# A nanobody interface with an MbtH family protein

The target is an MbtH family protein from Acetobacteraceae. The site considered here combines a largely nonpolar helical surface with neighbouring strands and loops.

Target sequence: MSHNYATPMTPEKRLARVLSRIPADWSIWVERTPGEGDAMSWRAAVGPQQAGQETQWCTGHDTMVDALEAAWRHARQQ

The binder is a nanobody (VHH) of 123 residues, with binding loops CDR1, CDR2 and CDR3. Numbering is sequential along each chain and follows no antibody scheme.

Starting sequence: EVQLVESGGRLVRTGGSLRLSCAASGFTSSILQAGWFRQAPGKEREVVAAIIPDFSVTWHADFVKGRFTISRDNAKNTVYLQMNSLKPEDTAVYYCAASTHVQHGPNINMDYWGQGTQVTVSS

A model of the two together, with the target as the first chain:
């Protein structure tokens, strides 16, 4: 019997981790958006709370946690 | 439409404990975040604690950390605030709130609000 010694993180643990990494004074938005047909998708944005700054949405994700992780990854590359 | 009803607010002595409940009804499947806020007379309303119910992810304001705990009961569409080691400064109207989006940080805005429940902590 093969073993996977690394247990995948649960969505709950992934969400808690990404929220802990985002600076406390940054804004976070995560929401559902209409997909094609009856499908729903997710988008997220994170960034400093600054007036006039353009929001960079990460769209087209299957889950809330996927969207938020993508948004954090994007924000770190800026 | 989502409706929120708080209960459990009452008079307690300093050092006492109290549990507030918030029952949600209506189109609750759209709710992504819930929380507790409080407002004392002459003061601005402030966030006490918030929860993302589907993941049981919570956070608490620094002024209540270690004393208050937000939680949920999945079977009852109910969110709780357990309040321990109560101080006179905790006297306020406590509001349950919910939103169709997730926000994190000190400036959380919510879409739906309950009518509030009075908590009074005596010396």

All structures and binding outcomes here are computed, and none has been checked by experiment. Each design changes residues in the parent, the best binder so far, and is compared with it. Changes carry forward only when a design becomes the new parent.

## CDR2 at the helices and CDR3 along the strand

The pair F55->I + Q103->V is predicted to reduce affinity. In the parent, the CDR2 ring of F55 lies against target P11, E12, L15, M64 and V65, while Q103 in CDR3 rests on target W29. The variant cannot be placed reliably on the target. Both replacements branch close to the backbone and may cover these surfaces poorly, but their effects cannot be separated.

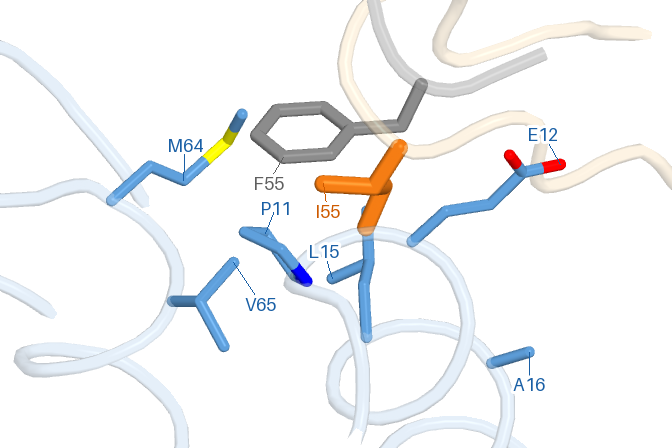
F55->I overlaid on the parent's pose, with the old side chain gray, the new one orange, and target residues including P11, L15 and M64 blue. In every panel, a dashed line is a polar contact in that particular model; the discussion ignores those that don't recur across predictions.

For I52->F + F55->L, the computed verdict is detrimental. Both original CDR2 residues touch target L15, and the changes effectively move an aromatic ring from one position to the other. No dependable binding geometry emerges, so crowding at 52 and lost coverage at 55 remain only possibilities.

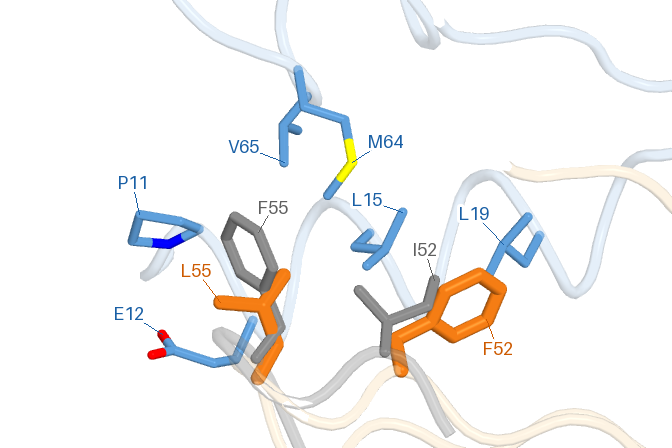
I52->F + F55->L beside target P11, E12, L15, L19, M64 and V65.

Predicted binding with S56->H + Q103->L worsens. The parent's S56 in CDR2 has no lasting target contact, whereas Q103 meets target W29. Leucine might seem a natural partner for tryptophan, but the variant's placement is uncertain and the contacts do not explain the loss.

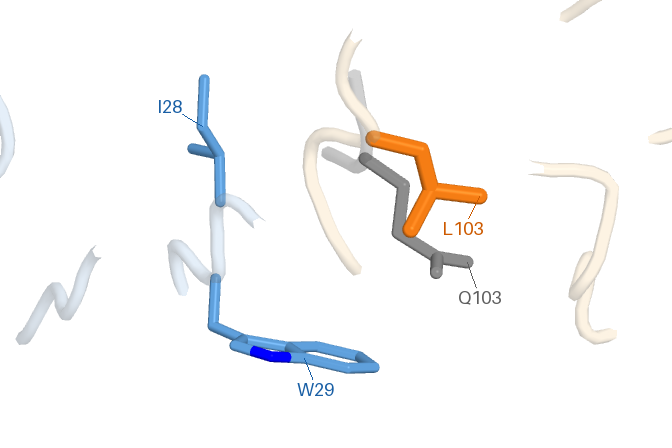
Q103->L beside target I28 and W29.

In the I52->W + F55->N + G105->I variant, the modelled association is weaker than in the parent. A bulky ring replaces the isoleucine beside target L15, a small polar amide replaces the ring on the helices, and a CDR3 glycine that grazes target A24 gains a side chain. Any of these could disturb the fit, and the complex is too uncertain to say which.

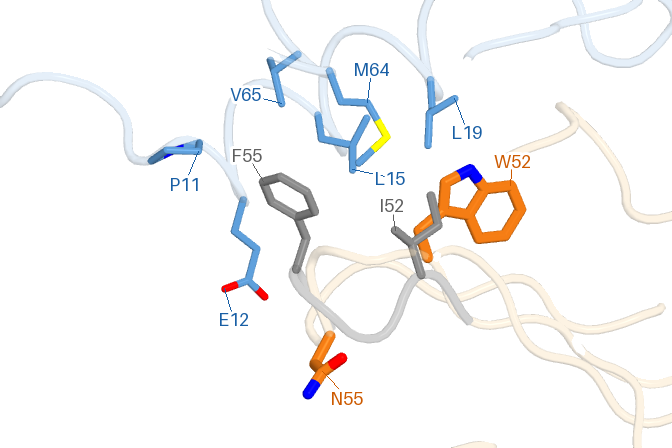
I52->W + F55->N overlaid on the parent's pose, near target P11, L15, L19 and M64.

## CDR1 and the neighbouring loop contacts

The L32->I + S56->Y + Q103->K form is expected to grip the target less tightly. In the parent, L32 in CDR1 leans on target W42 and Q103 on target W29, while S56 has no steady partner. Isoleucine keeps leucine's nonpolar character but alters its shape, tyrosine adds bulk, and lysine adds charge. Without a trustworthy structure, the cause stays open.

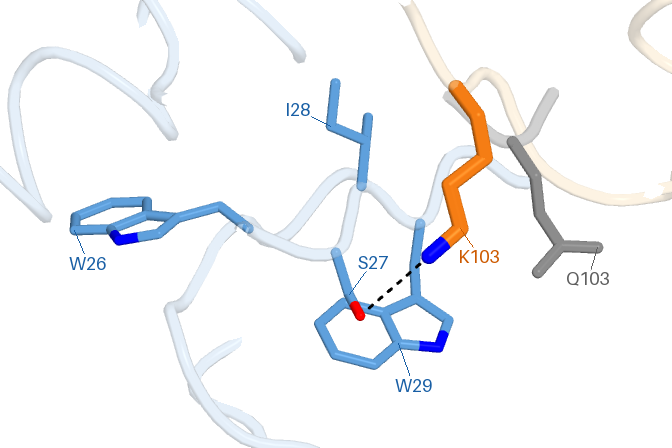
Q103->K beside target W26, S27, I28 and W29.

Next comes L32->W + H104->V, a predicted looser binder than the parent. The original residues contact target W42 and I28, respectively. Enlarging the CDR1 side chain while shortening the CDR3 one may spoil either fit, although the variant has no settled position in which to check this.

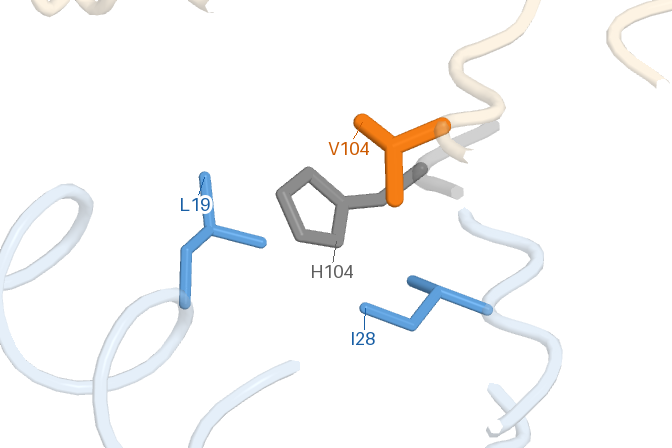
H104->V overlaid on the parent's pose, near target L19 and I28.

The change V57->Y is predicted to enhance affinity greatly. Valine at this CDR2 position reaches only target L15, whereas tyrosine lies across L15, A16 and L19. Its longer, flatter side chain probably buries more of the nonpolar helix face. As the only change, it earns the credit, and this design becomes the parent.

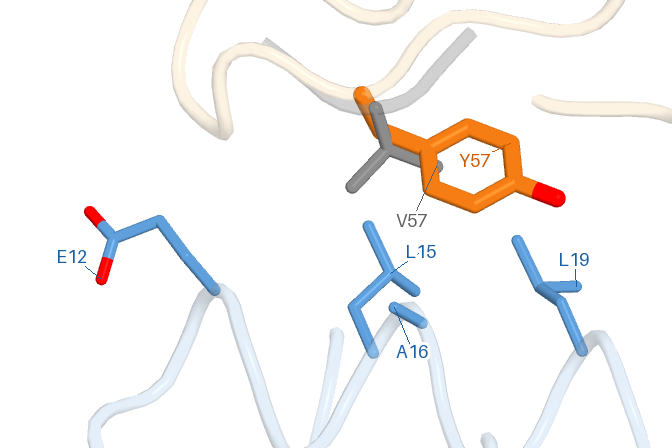
V57->Y beside target E12, L15, A16 and L19.

For V102->M + Q103->I + N107->L, the computed verdict is strongly detrimental. In the parent's CDR3, V102 forms a backbone hydrogen bond with target V30 and touches M64, Q103 meets target W29, and N107 hydrogen-bonds to target Q49. Leucine lacks asparagine's polar group, and the other replacements may unsettle the loop against the strand. No reliable complex is available to test either idea.

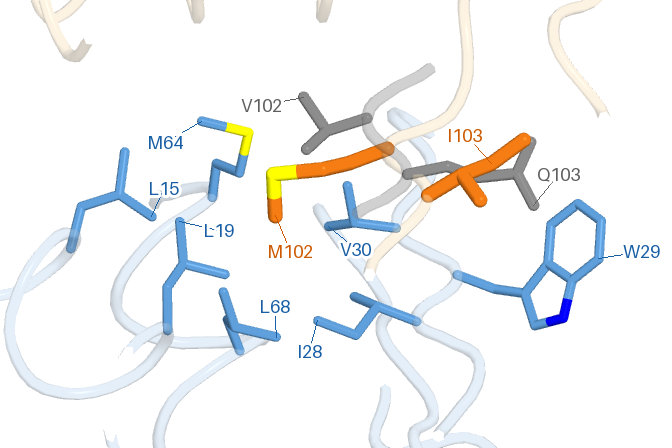
V102->M + Q103->I with target residues including I28, W29, V30 and M64.

Predicted binding with L32->M worsens sharply. The parent's leucine sits against target W42, and with methionine the binder can no longer be placed with confidence. Both residues are nonpolar and similar in size, so this single change suggests that leucine's particular shape matters here.

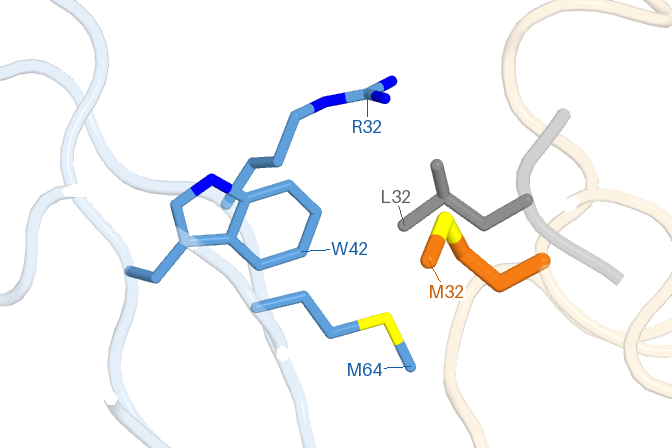
L32->M beside target R32, W42 and M64.

## CDR3 around target W29

In the H101->R + G105->W variant, the modelled association is much weaker than in the parent. Binder H101 lies against target W29, while G105 has no persistent contact. Exchanging a ring for a long charged chain could be costly, as could losing glycine's backbone freedom, but the variant's geometry is unresolved.

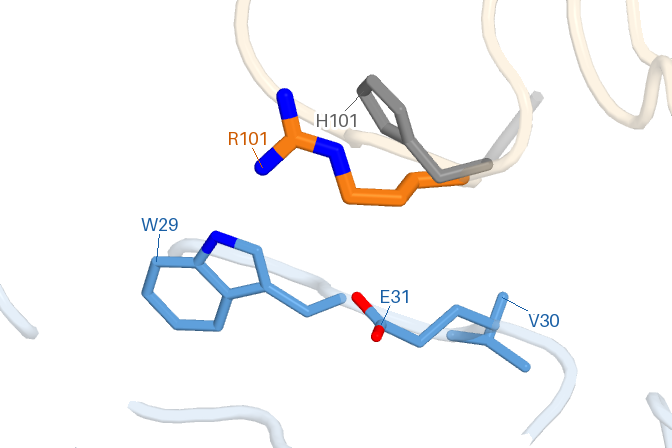
H101->R beside target W29, V30 and E31.

The Q103->S + N109->K form is expected to grip the target more tightly. Serine keeps the contact with target W29, and K109 now reaches that same ring, where asparagine had no steady partner. Binder N107 also gains a hydrogen bond to target S27. The smaller residue at 103 may make room for lysine's hydrocarbon chain beside the tryptophan, though neither change is tested alone. Both pass into the new parent.

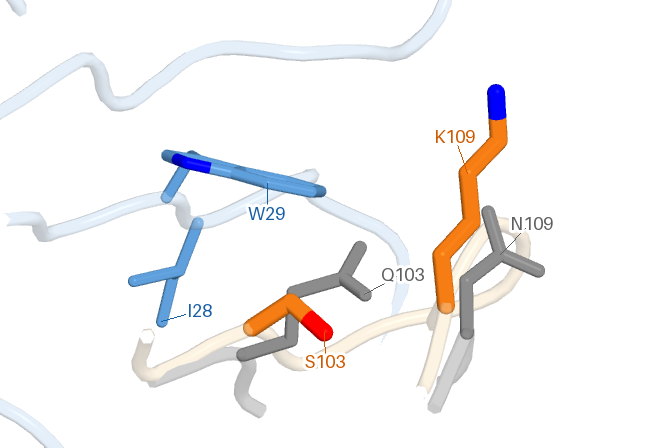
Q103->S + N109->K beside target I28 and W29.

The next design, H101->R + H104->L + P106->Y, is predicted to be a far looser binder than the parent. Position 101 keeps its contact with target E31 but loses W29. L104 touches target L19 as well as I28, yet the backbone hydrogen bond to I28 disappears. Y106 gives up proline's contacts with target D25 and Q49. Although binder V102 gains a side-on contact with target V30, the losses together suggest a less well seated CDR3.

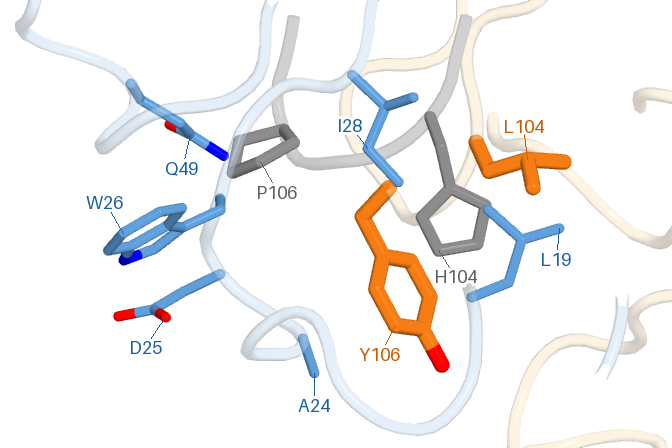
H104->L + P106->Y with target residues including L19, D25, I28 and Q49.

## The helix face and its border with the strand

The change Y57->M is predicted to reduce affinity greatly. Tyrosine spans target L15, A16 and L19, while the methionine variant finds no convincing placement. Since valine also does much worse than tyrosine here, the helix face appears to favor a broad ring over a merely nonpolar side chain.

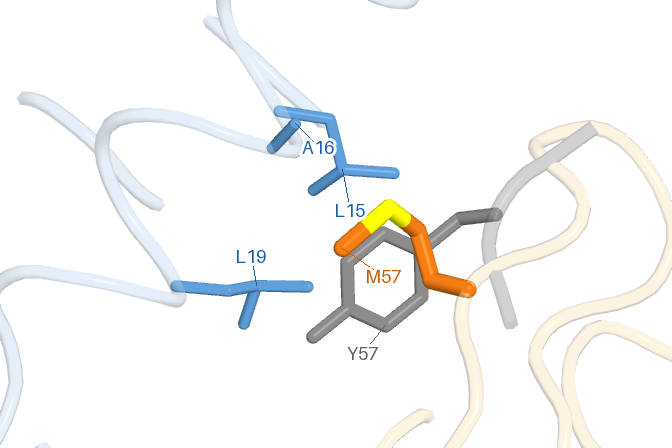
Y57->M beside target L15, A16 and L19.

For F55->Y + H101->F + H104->L, the computed verdict is beneficial. Y55 retains phenylalanine's contacts on the helices, and F101 touches target E31 but no longer W29. L104 bridges target L19 and I28, this time keeping the backbone hydrogen bond to I28. Elsewhere, binder V102 settles against target V30, and binder N107 loses its bond to target S27.

All three changes enter the new parent. Leucine's nonpolar bridge between helix and strand is a plausible contributor, though it is not isolated. Its presence here suggests that the earlier loss with H104->L owes more to the accompanying H101->R or P106->Y, or to that combination.

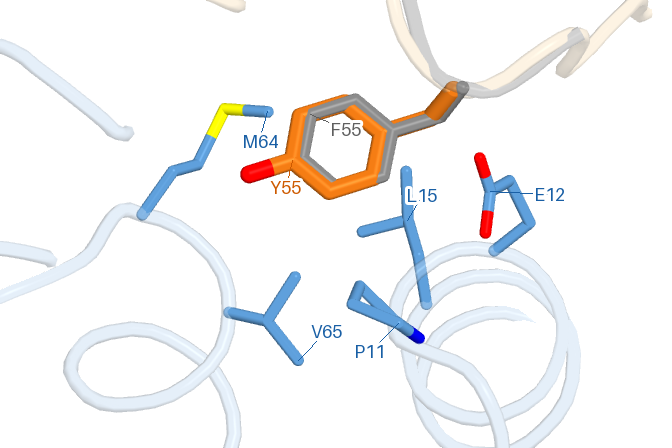
F55->Y beside target P11, E12, L15, M64 and V65.

Predicted binding with Y57->I + F101->I + L104->I worsens sharply. In the parent, Y57 covers target A16 and L19, F101 meets target E31, and L104 joins target L19 and I28. The variant's contacts cannot be assigned reliably. Losing the ring at 57 is a likely contributor, given the valine and methionine results, but the other isoleucines may also fit poorly.

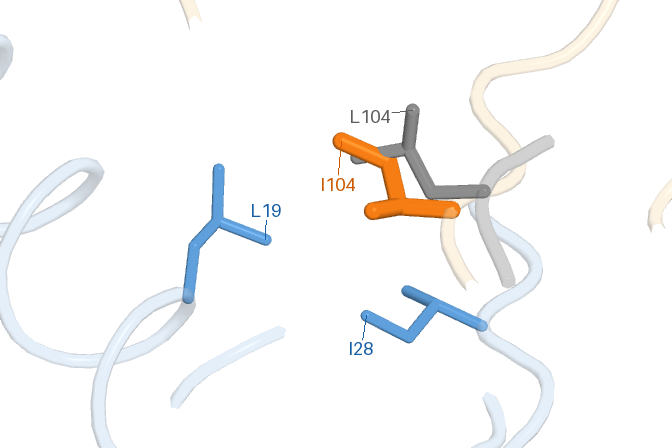
L104->I beside target L19 and I28.

## The strand and its flanking loops

In the S30->P + S103->T + P106->R variant, the modelled association is weaker than in the parent. S30 in CDR1 has a backbone hydrogen bond with target R32, which proline only brushes. T103 still meets target W29. R106 trades contacts with target D25 and Q49 for a backbone hydrogen bond to target W26, and binder V102 no longer nestles against target V30. The new bond apparently does not repay these losses.

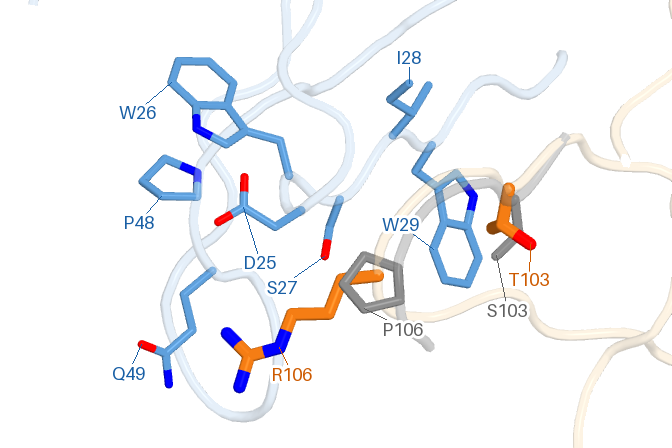
S103->T + P106->R with target residues including D25, W26, W29 and Q49.

The L104->W form is expected to grip the target less tightly. Tryptophan preserves both the backbone hydrogen bond and the close contact with target I28, but loses target L19. Histidine also misses L19, which suggests that leucine fits between helix and strand better than either ring. A larger side chain does not necessarily reach more of the target.

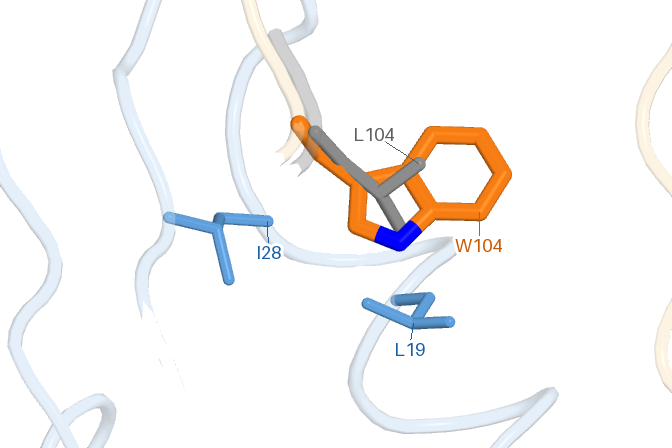
L104->W beside target L19 and I28.

With L32->D + I52->F + V102->N, the result is a predicted far looser binder than the parent. The parent's L32 lies against target R32 and W42, and its I52 only skims target L15 and M64. Binder V102 touches target V30 and M64 while pairing with the backbone of V30. Burying charged or polar groups at 32 and 102 could cost favorable interactions with water, and F52 may crowd its neighbours. These remain inferences because the bound arrangement is uncertain.

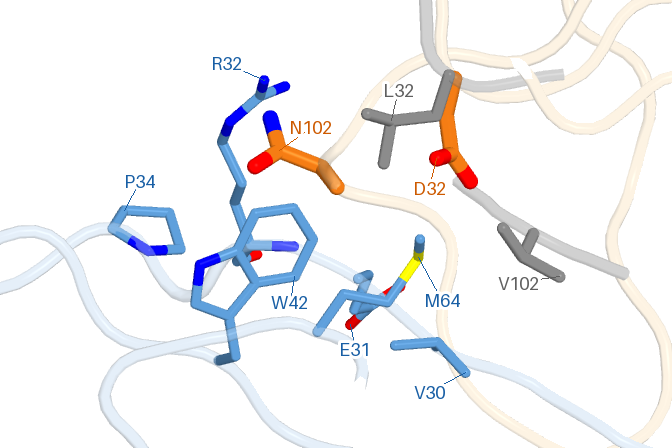
L32->D + V102->N overlaid on the parent's pose, near target V30, R32, W42 and M64.

## The interface as a whole

The best design overall carries F55->Y + V57->Y + H101->F + Q103->S + H104->L + N109->K. It is predicted to bind far better than the start, and its interface is modelled with confidence.

Final sequence: EVQLVESGGRLVRTGGSLRLSCAASGFTSSILQAGWFRQAPGKEREVVAAIIPDYSYTWHADFVKGRFTISRDNAKNTVYLQMNSLKPEDTAVYYCAASTFVSLGPNIKMDYWGQGTQVTVSS

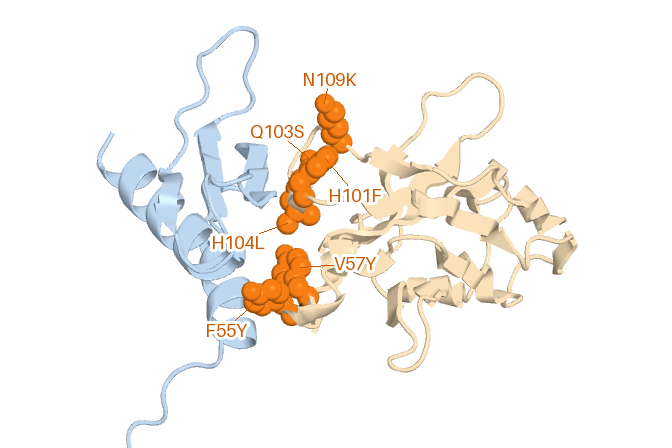
The whole final complex, with the target pale blue, the binder pale orange, and side chains that differ from the start as orange spheres.

On the target's helices, the predictions favor aromatic side chains from CDR2. The clearest case is tyrosine at 57, covering target A16 and L19. Position 55 accommodates phenylalanine or tyrosine against target P11, E12, L15, M64 and V65. In CDR1, the predictions favor leucine at 32 against target R32 and W42, with S30 keeping its backbone hydrogen bond to that arginine.

Along the strand, they favor a CDR3 that pairs its backbone with target V30 and I28 through positions 102 and 104. Compact nonpolar side chains suit both, with valine at 102 reaching target M64 and leucine at 104 reaching target L19. Around them sit a ring at 101 beside target E31, serine at 103 beside target W29, and proline at 106 against target D25 and Q49. These choices rest on combined changes, except for the single comparison at 104. Lysine at 109 arrives together with the serine, but is not among the final interface contacts.

The predictions argue most directly against valine or methionine at 57, methionine at 32 and tryptophan at 104. With less certainty, they discourage bulky rings at 52, removing the ring at 55, arginine at 101, polar replacements at 32 or 102, and large residues in place of the binder's G105 or P106.